Target, mouse ubiquitin D: MASVRTCVVRSDQWRLMTFETTENDKVKKINEHIRSQTKVSVQDQILLLDSKILKPHRKLSSYGIDKETTIHLTLKVVKPSDEELPLFLVESKNEGQRHLLRVRRSSSVAQVKEMIESVTSVIPKKQVVNCNGKKLEDGKIMADYNIKSGSLLFLTTHCTGG

Starting minibinder, 72 residues: SLKMKREILEIVERNRMRRAARYFPDGDYTKEDFEYIQSEFLEELAKFGIFFSEKEIRQHGKNFVKKVKASQ

Predicted starting complex, target first:
């Protein structure tokens, strides 16, 4: 029978986070609780117990805390490398035709609209692009839209009206 | 398309190598650690419809270890 434990997570950027776990839970479950409260993806979280980096696939019990009912963890958020992510552009008018875009979280919306022009011939002025339910706005970067590997961008063109 | 799948593979592999280095900064990986990293790589590729044979999985594992160590 697994015992319930309290995880207390400290960080520089968020208030103390507290949630329950069991000794049979993997560290990844803790990472996912943190993601739900902070929106920081699991891949960008580093959890520390004392000085040990906790690995998502291992059980918390594997780190030698057999007697502890309250577990104190430190969260450090790793600034993601500016890696390219594969995103799919879906055009509304071409039966949902998809184009692969290589987009970095640091890419500006203006840069992405130029990429879209190169694959669709739609000039940025006429583009209406949505990601995660939000319209892409000039002056912002793609990190503002919480893009992930495989995220969809939906392109519609500026309507001339009826 | 075949070109699109090749591009996705390149991007996913590169990103996985960088992320693995974050979890294992001293370069010490157990067999279980590598199996976990590989399983996540294969799961991500599967979302894009890309699947490896058992032979390709074994070869990828060997190449990945070399690439991660070289990136340290």
């Amino acid at each position: 029978m697994a015992s319930v434990r309290t995880c207390v997570v400290r960080s520089d950027q968020w208030r103390l986070m507290t949630f329950e776990t069991t000794e049979n839970d993997k560290v990844k479950k803790i990472n996912e609780h943190i993601r739900s409260q902070t929106k920081v993806s699991v891949q960008d979280q580093i959890l520390l117990l004392d000085s040990k980096i906790l690995k998502p696939h291992r059980k918390l019990s594997s780190y030698g805390i057999d007697k502890e009912t309250t577990i104190h963890l430190t969260l450090k958020v790793v600034k993601p490398s500016d890696e390219e992510l594969p995103l799919f552009l879906v055009e509304s008018k071409n039966e949902g035709q998809r184009h692969l875009l290589r987009v970095r979280r640091s890419s500006s919306v203006a840069q992405v609209k130029e990429m879209i022009e190169s694959v669709t011939s739609v000039i940025p002025k006429k583009q209406v692009v949505n990601c995660n339910g939000k319209k892409l706005e000039d002056g912002k970067i793609m990190a503002d839209y919480n893009i992930k590997s495989g995220s969809l961008l939906f392109l519609t063109t500026h309507c001339t009206g009826g | 398309s075949l070109k699109m799948k090749r591009e996705i593979l390149e991007i996913v592999e590169r990103n996985r190598m960088r992320r693995a280095a974050r979890y294992f900064p001293d370069g010490d990986y157990t067999k279980e650690d590598f199996e976990y990293i590989q399983s996540e790589f294969l799961e991500e590729l599967a979302k894009f419809g890309i699947f490896f044979s058992e032979k390709e999985i074994r070869q990828h594992g060997k190449n990945f270890v070399k690439k991660v160590k070289a990136s340290q």

The site combined a hydrophobic patch (Pro86, Phe88, Leu100) bordered by Arg102, a polar and acidic region (Gln43, Asp44, Glu83, Glu84), and a largely basic loop from Ile53 to Arg58. The binder met it with two helices and adjoining loops. All structures and binding effects described here were computed, and none was measured at the bench. Each design was made from the template, meaning the best design so far.

Design 1 changed glutamate 10 to tryptophan, phenylalanine 24 to aspartate and proline 25 to phenylalanine; the originals contacted target Arg102, Lys55 and Ile53, respectively. The set was predicted to be neutral and was not kept. Trp10 only grazed Arg102, Asp24 found no steady partner, and Phe25 lay against Ile53. A new backbone hydrogen bond between binder Tyr23 and target Lys55 may have helped offset the losses.

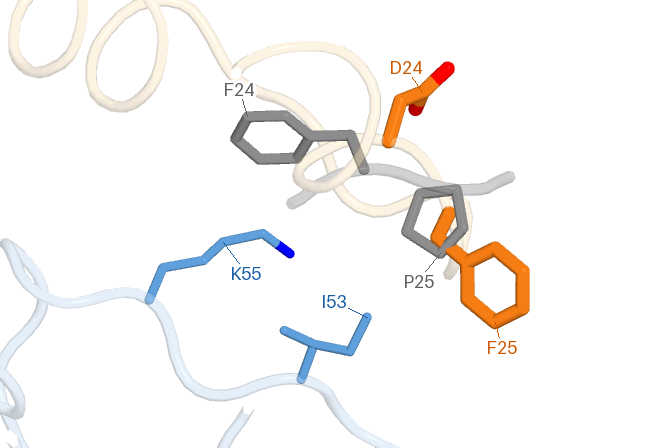
Proline 25 to phenylalanine and phenylalanine 24 to aspartate, with old side chains gray, new ones orange, and target Ile53 and Lys55 blue. Dashes in these pictures mark polar contacts in a single prediction; the text goes by what most predictions agree on, which may be fewer bonds.

Design 2 changed glutamate 10 to glutamine, asparagine 15 to glutamate and arginine 19 to leucine. Glu10 had paired with target Arg102, Asn15 had contacted target Glu83 and Glu84, and Arg19 target Gln43 and Glu83. The combination was predicted to be strongly deleterious. No reliable pose emerged, possibly because adding an acid and removing a base left the binder repelled by those glutamates.

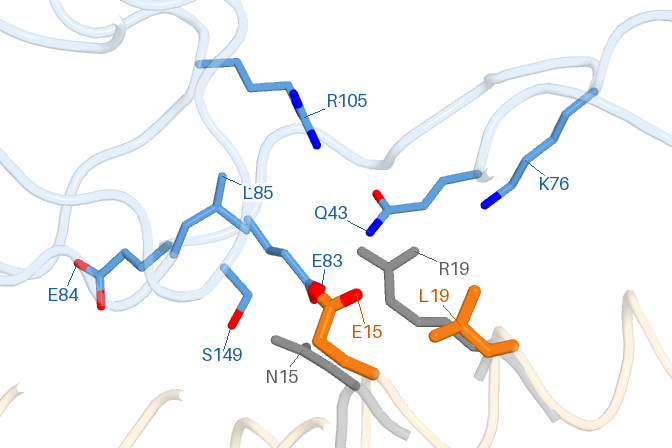
Asparagine 15 to glutamate and arginine 19 to leucine, with target Gln43, Glu83 and Glu84.

Design 3 changed arginine 19 to tyrosine, threonine 30 to asparagine and glycine 49 to proline. Arg19 had bridged target Gln43 and Glu83, Thr30 had brushed target Arg58, and Gly49 had no steady partner. It greatly outperformed the start in silico and became the template. Tyr19 packed against Gln43 and Glu83, hydrogen-bonding to the latter, while binder Phe51 reached target Phe88. Proline may have stiffened the loop carrying Phe51, though this design did not separate the contributions.

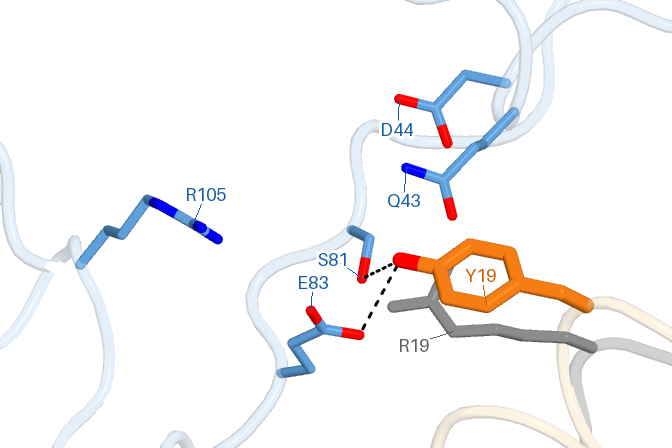
Arginine 19 to tyrosine, with target Gln43 and Glu83.

Design 4 changed isoleucine 11 to phenylalanine and proline 25 to alanine. Ile11 had rested on target Pro86 and Arg102, and Pro25 on target Ile53. The pair was predicted to be beneficial and was carried forward. Phe11 spread across target Glu83, Leu85, Pro86 and Ser149, whereas Ala25 scarcely reached Ile53. The larger ring probably filled its surface better.

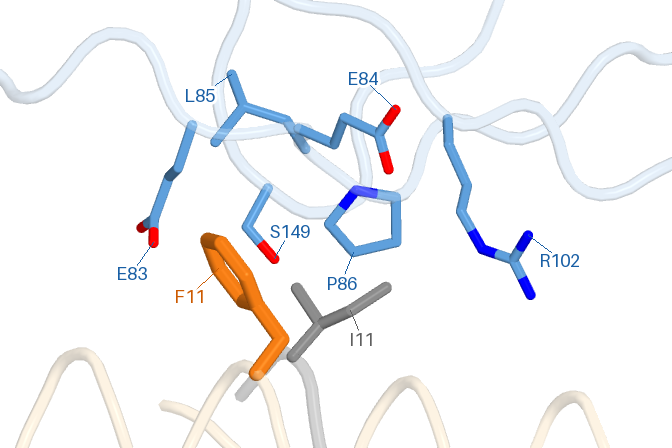
Isoleucine 11 to phenylalanine, with target Glu83, Leu85, Pro86 and Ser149.

Design 5 changed asparagine 30 to aspartate, at a loop position that skimmed target Arg58. The substitution was computed to be unfavorable. Despite its charge, Asp30 formed no salt bridge, and target His57 lost a hydrogen bond from binder Tyr23 and packing from binder Asp33, which may explain the cost.

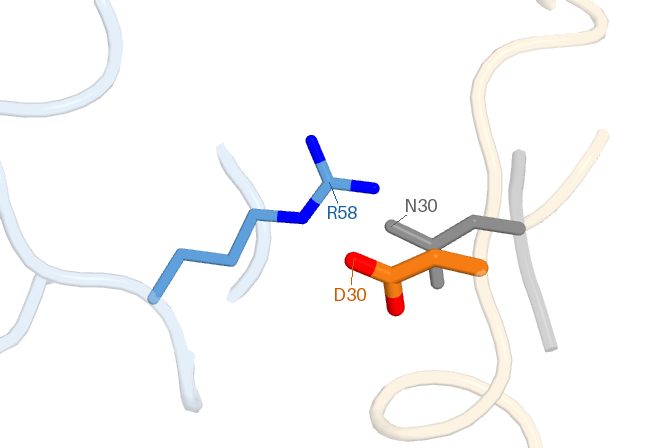
Asparagine 30 to aspartate, with target Arg58.

Design 6 changed arginine 16 to glutamine, where the arginine had hydrogen-bonded to target Gln43. This was predicted to be slightly helpful and joined the template. Gln16 kept the bond, and binder Glu40 added another to Gln43, perhaps given room by the shorter side chain.

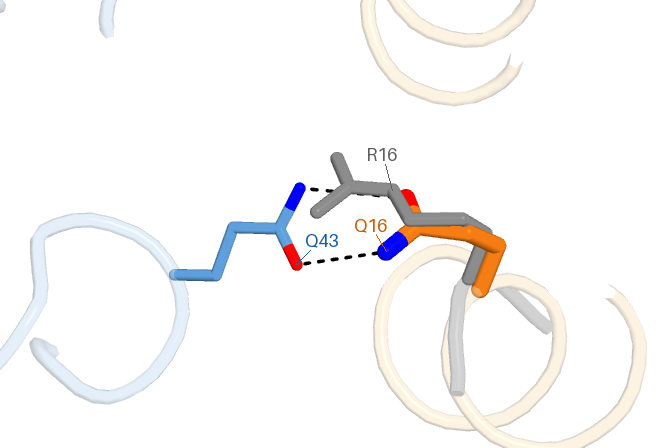
Arginine 16 to glutamine, with target Gln43.

Design 7 changed aspartate 33 to glutamine. Asp33 had formed a salt bridge with target Arg58 and both packed against and hydrogen-bonded to target His57. The binder was predicted to bind far more weakly and could not be placed with confidence. A longer, uncharged amide apparently could not anchor the basic loop as the carboxylate had.

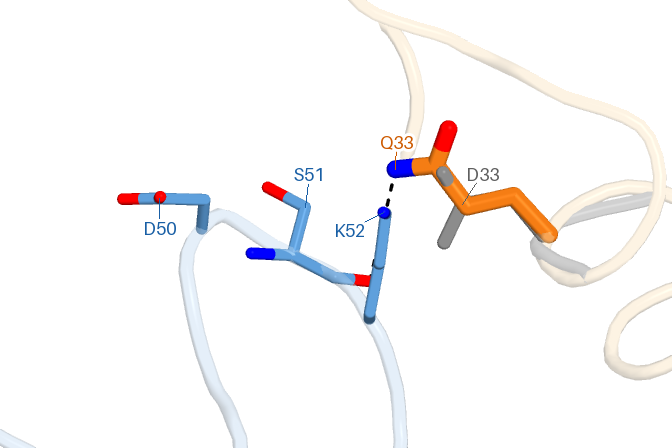
Aspartate 33 to glutamine, with the old binder overlaid on the new pose and target Asp50, Ser51 and Lys52.

Design 8 changed asparagine 15 to aspartate and asparagine 30 to aspartate. Asn15 had hydrogen-bonded to target Glu83, while Asn30 had grazed target Arg58. It underperformed the template in silico. Asp15 put a negative charge beside Glu83, and binder Phe51 left target Phe88. Repulsion was plausible, although Asp30 had already been costly alone.

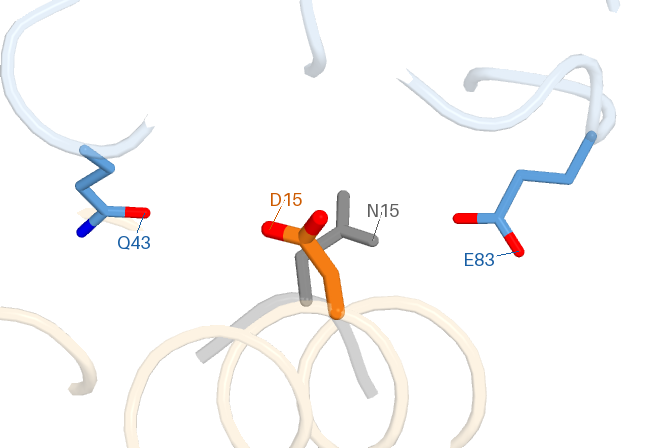
Asparagine 15 to aspartate, with target Gln43 and Glu83.

Design 9 changed glutamine 16 to leucine, tyrosine 19 to glutamate and aspartate 26 to valine. The first two had contacted target Gln43; Asp26 had hydrogen-bonded to the backbone of target Ile53 and paired with target Lys55. The set was predicted to be very harmful. The pose became uncertain, perhaps because leucine and valine could not supply those polar bonds and Glu19 faced an acidic region.

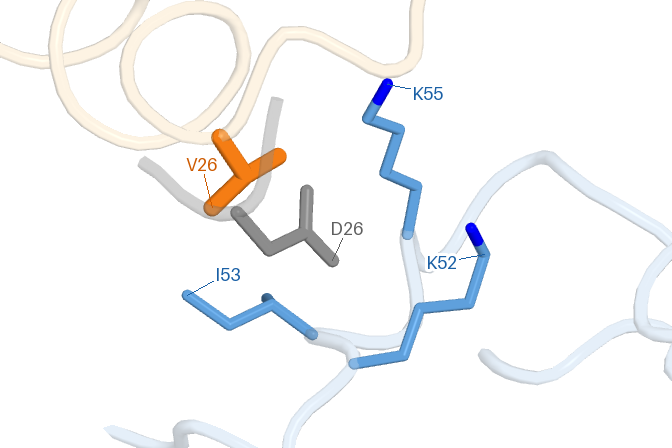
Aspartate 26 to valine, with target Ile53 and Lys55.

Design 10 changed glutamine 16 to tyrosine, tyrosine 19 to arginine and aspartate 26 to asparagine, replacing the same partners of target Gln43, Ile53 and Lys55. It was computed to be highly unfavorable, with no dependable pose. Both designs that removed the Asp26 charge fared badly, suggesting that its salt bridge mattered, but neither isolated it.

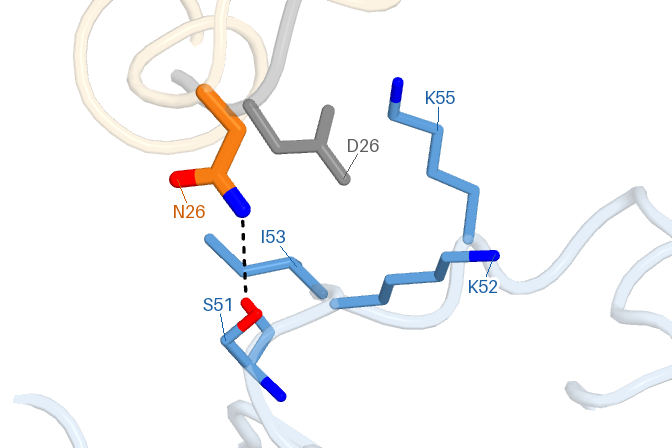
Aspartate 26 to asparagine, with target Ile53 and Lys55.

Design 11 changed glutamate 7 to aspartate, glutamate 32 to threonine and phenylalanine 48 to methionine. Glu7 had paired with target Arg102, Glu32 had brushed target His57, and Phe48 had covered target Pro86, Phe88 and Gly150. Binding was predicted to be much weaker, and the pose was unresolved. Losing the flat ring, shortening the acid, or both could have been responsible.

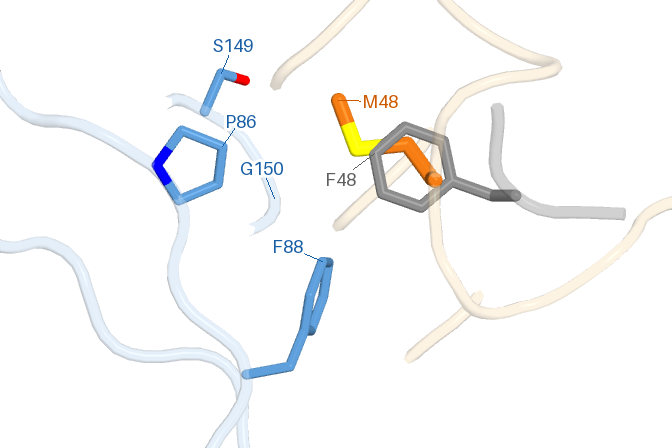
Phenylalanine 48 to methionine, with the old binder overlaid on the new pose and target Pro86, Phe88 and Gly150.

Design 12 changed only tyrosine 19 to arginine, where the ring had leaned on target Gln43. The reversion was predicted to be deleterious. Arg19 still packed there and added a hydrogen bond to the Gln43 backbone, but binder Phe11 and Arg14 lost contacts with target Glu83. Tyrosine may therefore have helped to seat the whole first helix.

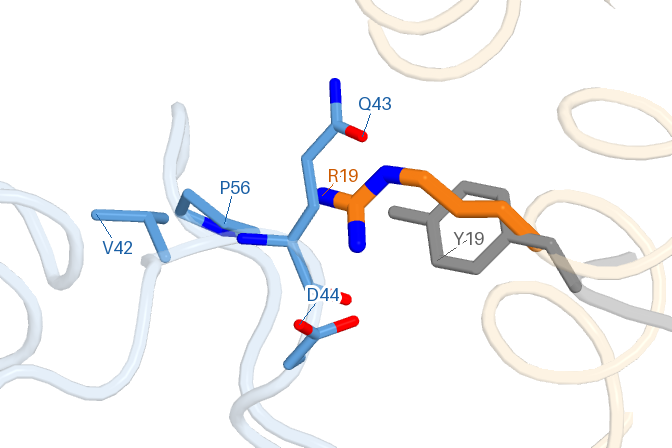
Tyrosine 19 to arginine, with target Gln43 and Asp44.

Design 13 changed asparagine 15 to glutamine and tyrosine 19 to leucine, replacing partners of target Glu83 and Gln43, respectively. The pair underperformed in silico. Gln15 made only glancing contacts, and although Leu19 still met Gln43, binder Gln16 and Glu40 lost their hydrogen bonds to it. This polar network seemed sensitive to side-chain length and shape.

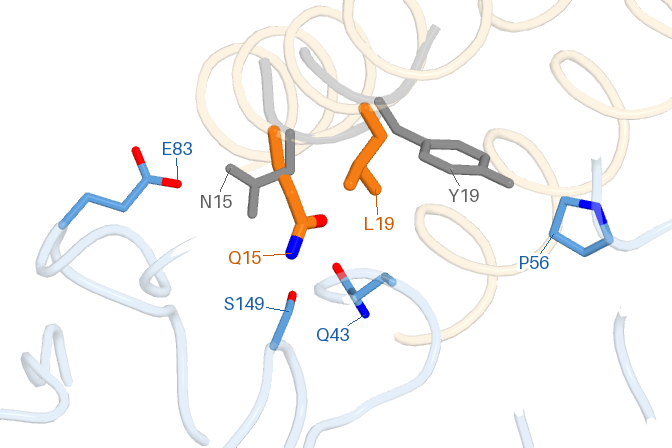
Tyrosine 19 to leucine and asparagine 15 to glutamine, with target Gln43 and Glu83.

Design 14 changed phenylalanine 11 to methionine, arginine 14 to lysine and tyrosine 19 to phenylalanine. Phe11 had packed around target Leu85 and Pro86, Arg14 had paired with target Glu83, and Tyr19 had rested on target Gln43. The result was computed to be unfavorable. Met11 shifted toward target Leu100 and Arg102, and Phe19 stayed on Gln43. Neither Lys14 nor binder Arg18 formed a salt bridge to Glu83, a likely part of the penalty.

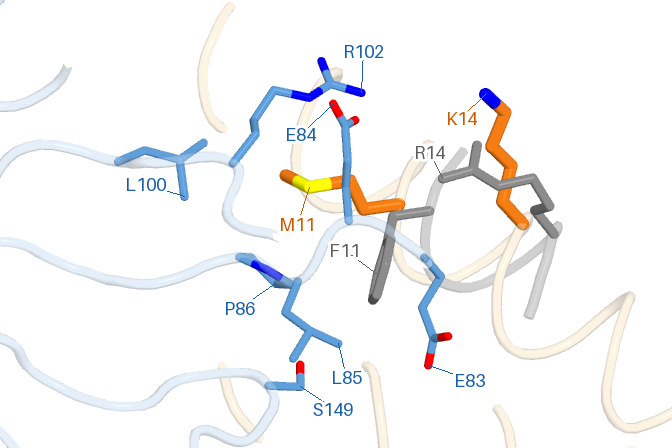
Phenylalanine 11 to methionine and arginine 14 to lysine, with target Glu83, Pro86, Leu100 and Arg102.

Design 15 changed methionine 4 to leucine, glutamate 40 to serine and lysine 47 to asparagine; the originals touched target Leu100, Gln43 and, lightly, Ser149. These substitutions were predicted to be harmful. Each replacement kept its partner, so local contacts did not explain the result, although binder Arg14 lost its salt bridge to target Glu83.

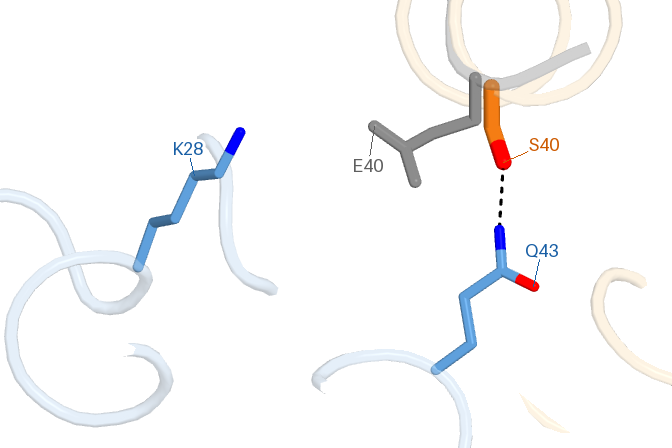
Glutamate 40 to serine, with target Lys28 and Gln43.

Design 16 changed tyrosine 23 to tryptophan, aspartate 33 to glutamine and phenylalanine 48 to valine. Tyr23 and Asp33 had held the target loop from Lys55 to Arg58, and Phe48 the hydrophobic patch. The design severely underperformed in silico, yielding no trustworthy pose. Gln33 alone had done likewise, so the other two substitutions could not be judged.

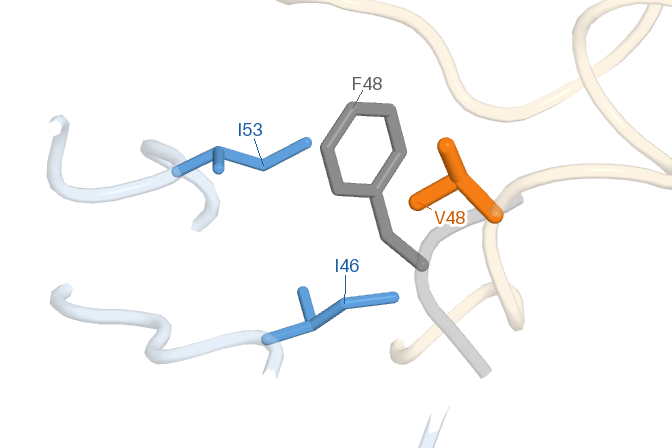
Phenylalanine 48 to valine, with the old binder overlaid on the new pose and target Ile46 and Ile53.

The best overall was design 6: SLKMKREILEFVERNQMRYAARYFADGDYNKEDFEYIQSEFLEELAKFPIFFSEKEIRQHGKNFVKKVKASQ

It carried Phe11, Gln16, Tyr19, Ala25, Asn30 and Pro49, and was predicted to bind far more tightly than the start, with moderate confidence in the modelled interface.

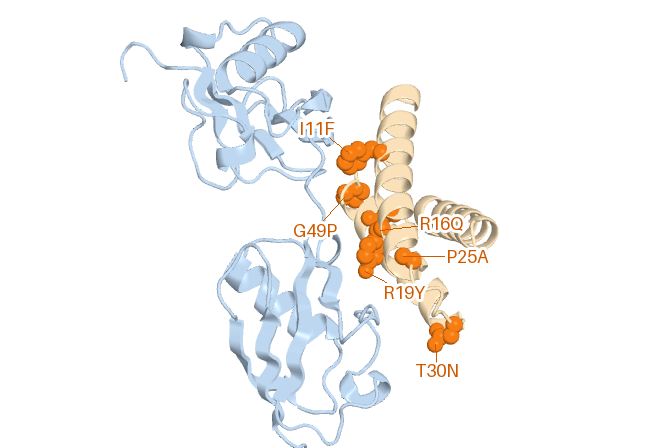
The final complex, with the target pale blue, the binder pale orange and substituted side chains as orange spheres.

The predictions favored a binder that matched each region of the site. Around the target's hydrophobic patch, that meant aromatic rings at binder positions 11, 48 and 51. Target Glu83 suited positive Arg14 and Arg18 and neutral Asn15, while target Gln43 suited the ring of Tyr19 and hydrogen bonds from Gln16 and Glu40. The target's basic loop called for short acids at binder positions 26 and 33, with Tyr23 and Tyr36 packed alongside. Single substitutions supported Asp33 most strongly, Tyr19 and Asn30 plainly, and Gln16 slightly; the other preferences rested on contacts or grouped changes. The predictions argued against glutamine at 33, arginine at 19 and aspartate at 30 and, less certainly, against acids at 15 or 19 or giving up Phe11, Asp26 or Phe48.